# Side-chain swaps in a nanobody against an XRE-family helix-turn-helix domain

The nanobody covers a patch of helices and connecting loops on its target, the XRE-family helix-turn-helix domain of a DNA-binding transcriptional regulator from an unclassified Butyrivibrio. On this surface, alanine, methionine and leucine lie among charged side chains and exposed backbone groups.

Target sequence: MVNIGERLKGARNKANMHQADAAKAMGMSRPTLSAIEAGKRQVKADEVIKFADLYGVEFQELMIDRSNDKSIVESERANRLMVYYTEFVKLSDNNQQKVIDFIKELNKRGGKS

Starting nanobody: QVQLVESGGGVVQAGGSLRLSCAASGSSFSIIKMAWYRQAPGNVRRLVAAIIASSGSTNYEDSVRGRFTISRDNAENTVSLQMNSLKPEDTAIYYCNVLYHPPGAPPYTKSWGQGTQVTVSS

The two are predicted to dock like this:
Amino acid sequence: MVNIGERLKGARNKANMHQADAAKAMGMSRPTLSAIEAGKRQVKADEVIKFADLYGVEFQELMIDRSNDKSIVESERANRLMVYYTEFVKLSDNNQQKVIDFIKELNKRGGKS
Amino acid sequence: QVQLVESGGGVVQAGGSLRLSCAASGSSFSIIKMAWYRQAPGNVRRLVAAIIASSGSTNYEDSVRGRFTISRDNAENTVSLQMNSLKPEDTAIYYCNVLYHPPGAPPYTKSWGQGTQVTVSS
Repeated sequence: MVNIGERLKGARNKANMHQADAAKAMGMSRPTLSAIEAGKRQVKADEVIKFADLYGVEFQELMIDRSNDKSIVESERANRLMVYYTEFVKLSDNNQQKVIDFIKELNKRGGKS
Repeated sequence: QVQLVESGGGVVQAGGSLRLSCAASGSSFSIIKMAWYRQAPGNVRRLVAAIIASSGSTNYEDSVRGRFTISRDNAENTVSLQMNSLKPEDTAIYYCNVLYHPPGAPPYTKSWGQGTQVTVSS
């Protein structure tokens, strides 16, 4: 099982960023970032968002365990759902209900996929 | 607040080349990273290439590695993306992105350009 600290270290390495540079960018000490990557310090939700931007990865890549094929498929689904949710909450109440009704109608038609 | 101005987009035939440019301006700031993202219709905005200001280290999306080159001019605070061997799947709006420290304000903040269209015809 890969924890978030290991995912953060992996994302930093993929971005070709030194730990000291990443720590400076985040406004934290290098030992603090080292502890986060080692799983010895809990990472805050707002920090995960900033790490994702810093390393140029999607937020879901940091939050979702990708240790096996099921995790990879579930991560891709979670990403699509987050994009959908972001657009859905912008809709008026009436339009939200129309989307819900449309989904229910599609399911009645034998919602294969 | 850092303002970004992109240029260089346009229409080109497959196999052709384009060079995108982005100039960063504003009050005193320290650049951490400059990057290009792209967004094709119906897709999320995704990283294309990035360059780390302190080290000059670069990172590329796998699909553009060897075809695109990101470079930075420190004196003018500009970043460029040389795009060679263009394919129709490279068609997207390309966005400049800068991560920077405003004076006395860690952690970093970011700015986005307005985007420039790149269209590659087959």

All structures and effects on binding described here are computed estimates, and none has been tested by experiment. Residues are numbered sequentially along each chain, without an antibody numbering scheme.

The binder's CDR2 loop lies against target A15, N16, M17 and D21. Its CDR1 and CDR3 loops cover target K24 to M26, K50, D53 and L54. Each mutant is built on the current lead, the best design so far, and compared with it.

## K33R

Binder K33, in CDR1, hydrogen-bonds to the backbone of target D53 and L54. Swapping it for arginine is predicted to strengthen binding, and the mutant becomes the current lead. R33 keeps the same partners, while binder N59 gains a hydrogen bond to the backbone of target A15. Arginine's broad guanidinium group may meet the carbonyls at better angles, though its contacts alone do not explain the gain.

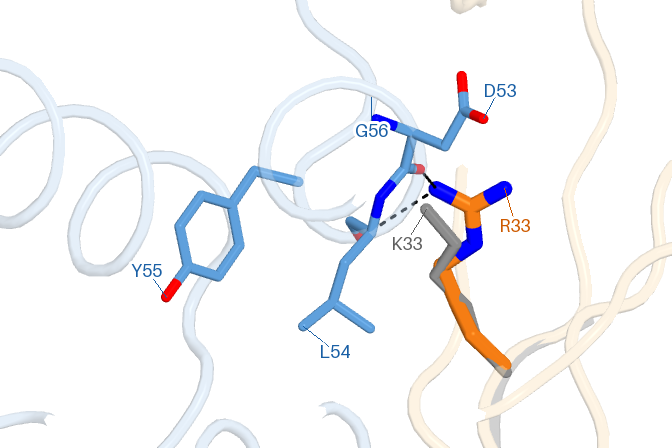
K33R beside target D53 to G56, with the old side chain in gray, the new one in orange and target residues in blue. Throughout, dashed lines are the polar contacts of just the one model drawn; a bond that most other predictions lack is treated as absent in the text.

## L99R

In CDR3, binder L99 rests against target L54. With arginine here, the mutant ranks far lower and is set aside. It has no reliable modeled pose, so its contacts are unknown. A long, charged side chain is probably a poor substitute in a nonpolar contact between two leucines.

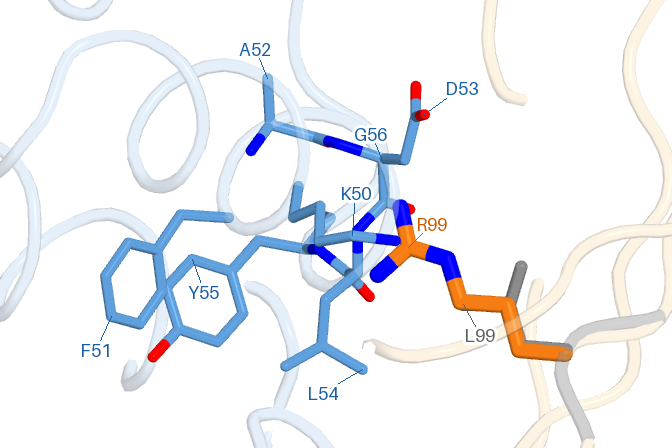
L99R laid onto the earlier design's pose, near target K50 to G56.

## Y108E

Binder Y108, in CDR3, packs against target A25, K50 and L54 and makes backbone-mediated hydrogen bonds with the first two. The glutamate mutant is a much poorer predicted binder and cannot be placed on the target with confidence. The likely cost is the loss of a broad ring over a largely nonpolar patch.

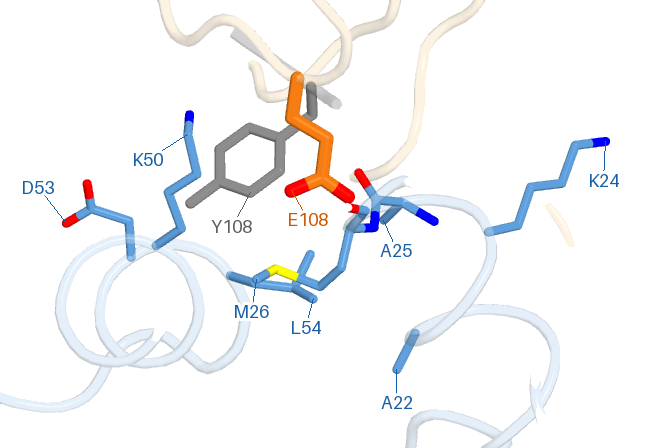
Y108E laid onto the earlier design's pose, with target A25, K50, D53 and L54 among its neighbors.

## I52N

This swap puts asparagine in place of binder I52, the CDR2 residue that touches target M17. It is predicted to be very harmful, and no dependable pose emerges. Methionine offers a flexible, hydrophobic surface, which a small polar amide presumably covers less well than isoleucine does.

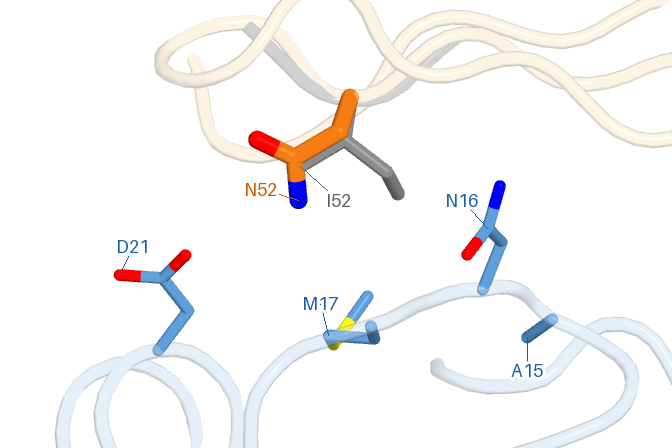
I52N laid onto the earlier design's pose, beside target A15, N16, M17 and D21.

## S57Y

Binder S57, also in CDR2, sits against target N16. Tyrosine in its place is far inferior by the score, so serine stays. Y57 still touches target N16, and the contacts leave the drop unexplained. The ring may simply be too bulky to sit comfortably beside this target loop.

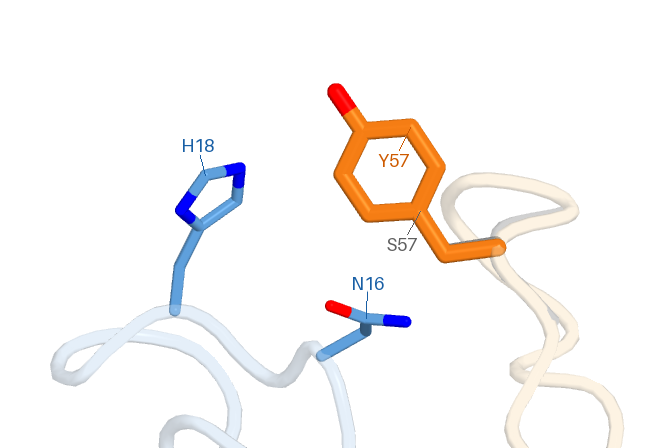
S57Y next to target N16 and H18.

## Y108A

Alanine trims binder Y108 to a methyl group, removing the ring that lies on target A25, K50 and L54. The swap is predicted to weaken binding greatly, and the pose becomes uncertain. Since alanine adds no charge, the result suggests that losing the ring is costly in itself.

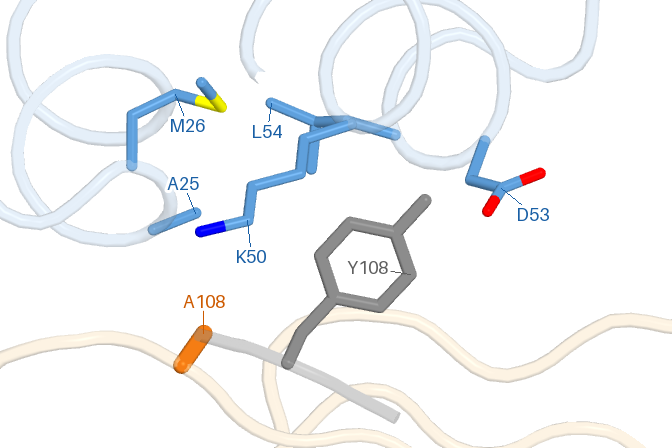
Y108A with target A25, M26, K50, D53 and L54.

## Y108N

Asparagine offers a neutral, polar side chain of intermediate size where binder Y108 meets target A25, K50 and L54. This mutant ranks far below the current lead and yields no trustworthy complex. An amide's capacity for hydrogen bonding apparently cannot make up for the ring's packing surface.

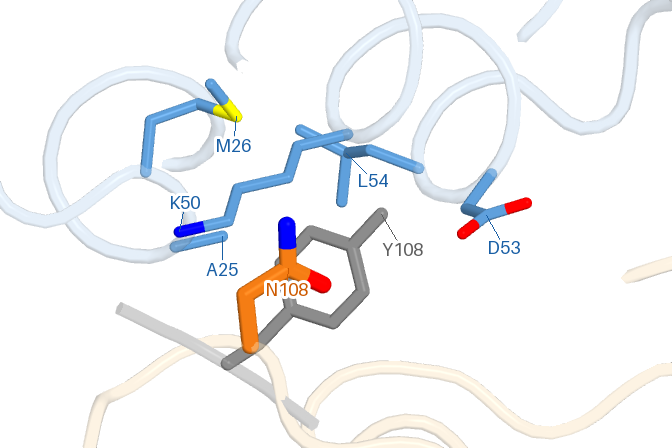
Y108N with target A25, M26, K50, D53 and L54.

## Y108F

Phenylalanine removes only the hydroxyl from binder Y108, at the same patch of target A25, K50 and L54. The mutant is a better predicted binder, and the current lead becomes K33R/Y108F. F108 keeps that packing and its backbone hydrogen bond to target K50, and also touches target D53, although the backbone bond to target A25 is absent from this model. The ring seems to be what matters, and it may settle more easily without a polar tip.

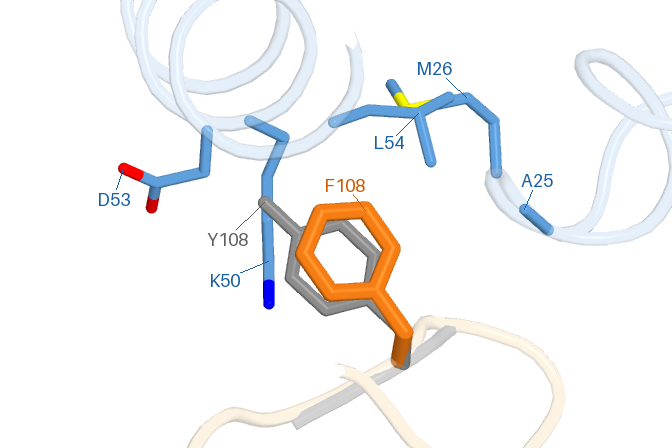
Y108F beside target A25, M26, K50, D53 and L54, with the old binder laid onto the new pose.

## H101L

Binder H101, in CDR3, lies on target A25 and hydrogen-bonds to its backbone. Leucine here is predicted to be harmless but no improvement, so the current lead keeps histidine. L101 only grazes target K24 and A25. Elsewhere, binder P107 gains packing against target M26 and K50, while binder I52 loses it against target M17. These gains and losses may roughly cancel.

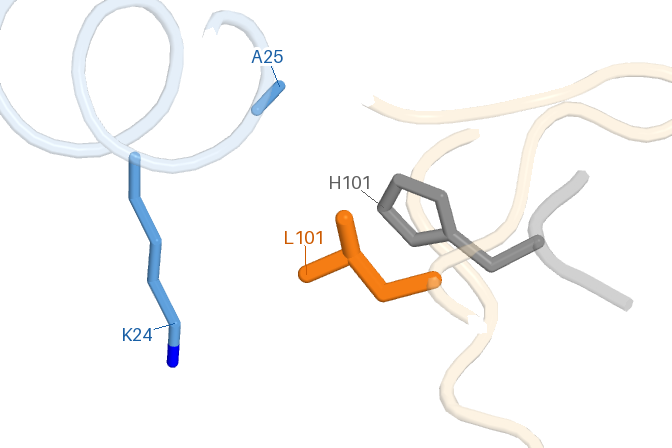
H101L beside target K24 and A25.

## I52L/T109H/K110H

Binder I52 normally covers target M17, while in CDR3, T109 brushes target K50 and K110 packs against target D53 in a salt bridge. Swapping them for leucine and two histidines is predicted to weaken binding sharply. No reliable pose remains. The loss of lysine's charge and the altered branching at position 52 are both plausible causes, but their effects cannot be separated from each other or from T109H.

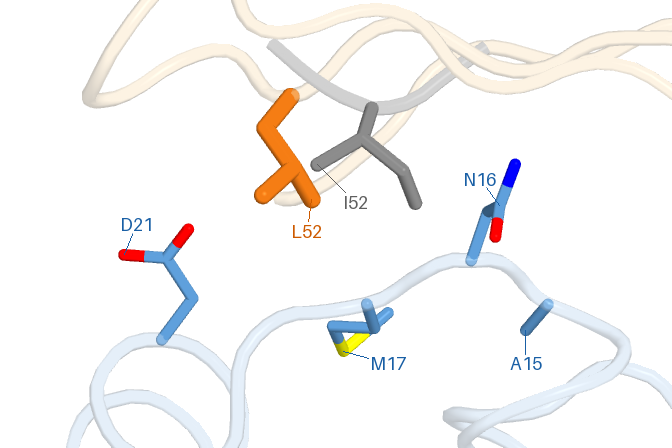
The I52L swap near target A15, N16, M17 and D21.

## R33K/L99I/P106D

In the current lead, binder R33 hydrogen-bonds to the backbone of target D53, L99 rests on target L54, and P106 in CDR3 skims target K24 to G27. With lysine, isoleucine and aspartate in their places, the mutant ranks lower and is dropped.

K33 bonds to the backbone of target D53 and L54, but I99 scarcely reaches those residues and D106 finds no steady partner. Binder W112 gains a contact with target D93. Undoing the helpful K33R swap and loosening the packing at position 99 may both contribute, and a cost from P106D cannot be excluded.

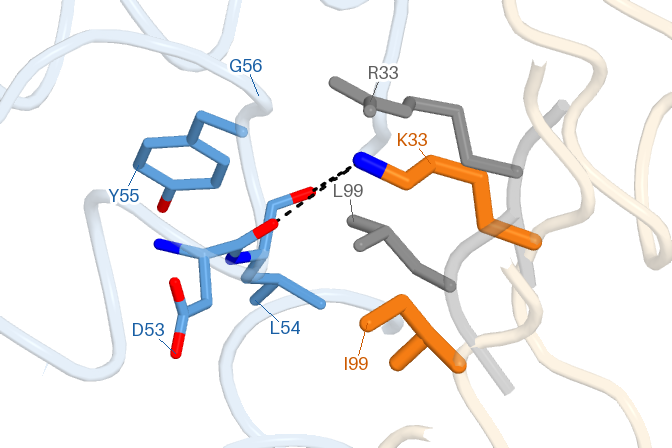
The R33K and L99I swaps beside target D53 to G56.

## I32V/S57A/H101F

Binder I32, in CDR1, and H101 both touch target A25, the histidine also bonding to its backbone, while binder S57 touches target N16. The mutant with valine at 32, alanine at 57 and phenylalanine at 101 is superior by the score, and all three swaps join the current lead.

V32 and A57 make only glancing contacts. F101 packs against target K24 and A25, and binder P107 gains packing against target M26 and K50. A phenyl ring plausibly suits the alanine methyl and the hydrocarbon stem of the lysine, but no single swap can be credited.

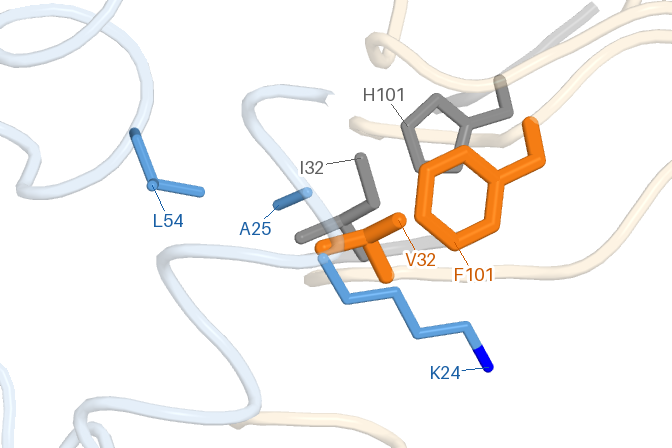
The H101F and I32V swaps with target K24, A25 and L54.

## T58V

Binder T58, in CDR2, hydrogen-bonds to target N16 through its own backbone. Valine, similar in shape but nonpolar, ranks about level and is not carried forward. V58 makes the same bond, which probably explains the tolerance: a main-chain contact has no direct need for threonine's hydroxyl.

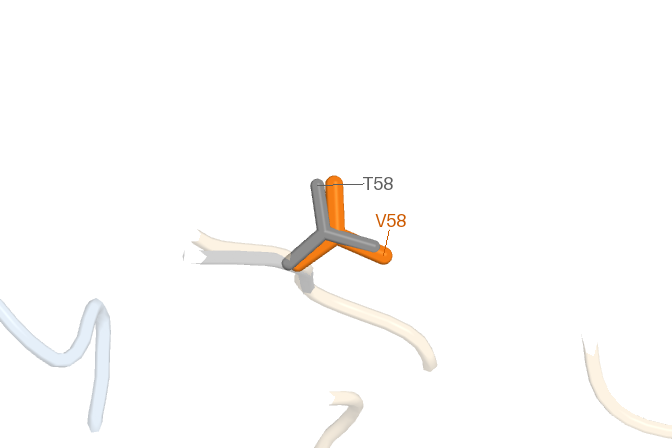
T58V, with no target residue close enough to be drawn.

## F101E

Glutamate replaces binder F101, whose ring lies across target K24 and A25. The swap is predicted to be harmful, and phenylalanine stays. E101 hardly meets either residue, and binder P106 loses its packing against target G27. No salt bridge forms with the nearby lysine, which suggests that this spot accepts neutral side chains more readily than a carboxylate.

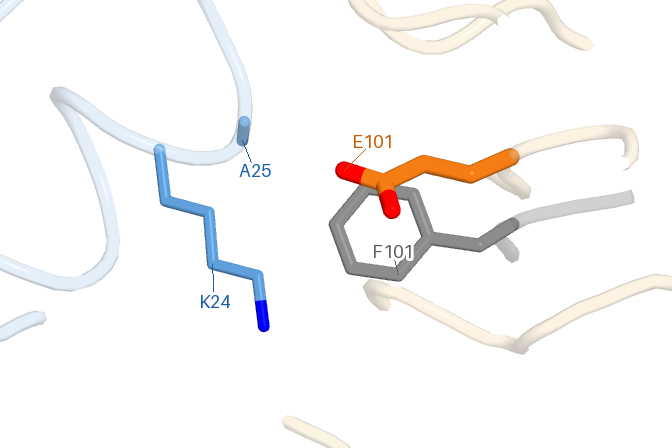
F101E beside target K24 and A25.

## R33G/L99R/P107I

Binder R33 bonds to the backbone of target D53 and L54, L99 touches target L54, and P107 in CDR3 sits against target M26 and K50. Glycine, arginine and isoleucine at these positions give a poorer predicted binder, leaving the current lead unchanged.

G33 has no stable contact and I107 only faint ones, while R99 engages target D53 through packing, a salt bridge and a hydrogen bond to its backbone. The pose shifts: binder framework residue L47 moves from target G56 to V57 and E58, and binder S54 and T58 lose their hydrogen bonds to target D21 and N16. Arginine can therefore find a partner from position 99 in this setting, but the new contacts apparently do not repay the combined losses.

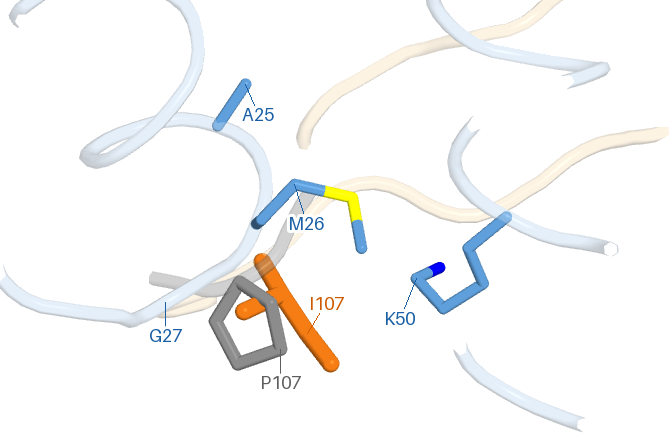
The P107I swap near target A25, M26, G27 and K50.

## F108D

In the current lead, binder F108 covers target A25, K50, D53 and L54, and its backbone hydrogen-bonds to the first two. Aspartate here ranks far lower and is rejected. Its placement on the target is unresolved. Loss of the ring is again the likeliest cause, perhaps compounded by a negative charge near target D53.

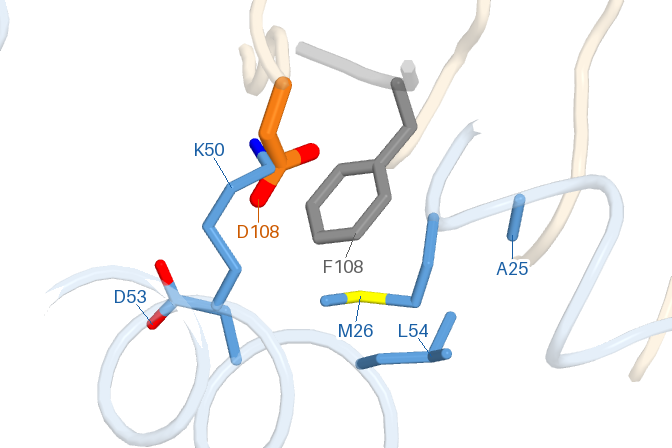
F108D laid onto the earlier design's pose, with target A25, M26, K50, D53 and L54.

## The final design: I32V/K33R/S57A/H101F/Y108F

The best design overall carries these five swaps. It ranks far higher than the starting nanobody, and its interface is predicted with confidence.

Final nanobody: QVQLVESGGGVVQAGGSLRLSCAASGSSFSIVRMAWYRQAPGNVRRLVAAIIASSGATNYEDSVRGRFTISRDNAENTVSLQMNSLKPEDTAIYYCNVLYFPPGAPPFTKSWGQGTQVTVSS

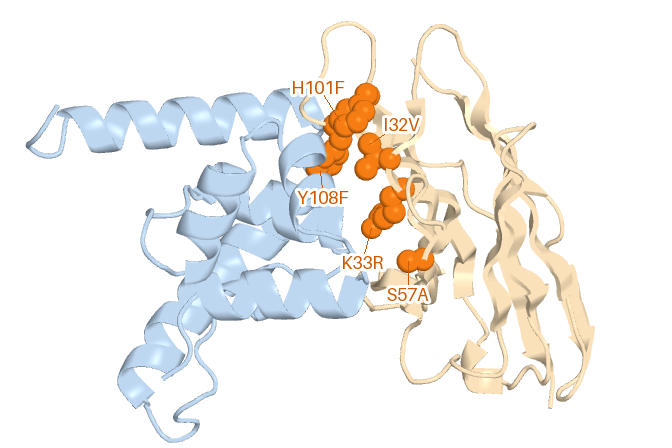
The whole final complex, with the target in pale blue, the binder in pale orange and the side chains that differ from the start as orange spheres.

## What this target wants from a binder

The predictions most clearly favor an aromatic ring at binder position 108, over target A25, K50, D53 and L54, with phenylalanine ahead of tyrosine. They also favor leucine at 99 against target L54, isoleucine at 52 against target M17, and arginine over lysine at 33 for bonding to the backbone of target D53 and L54. Binder position 101 appears to suit a neutral side chain, and phenylalanine there, together with V32 and A57, gives the highest-ranked combination.

Around this core, the modeled interface uses salt bridges from binder R46 to target E58 and from binder K110 to target D53. Binder S54 and the backbone of T58 hydrogen-bond to target D21 and N16, and binder P106 and P107 add packing around target M26 and G27. Of these, only position 58 is varied alone, and it accepts valine.

The predictions argue against small, polar or acidic replacements for the ring at binder position 108, and against arginine at 99, asparagine at 52, glutamate at 101 and a residue as bulky as tyrosine at 57. Overall, they favor close nonpolar packing on the target's helices, even where a charged target residue lies within reach.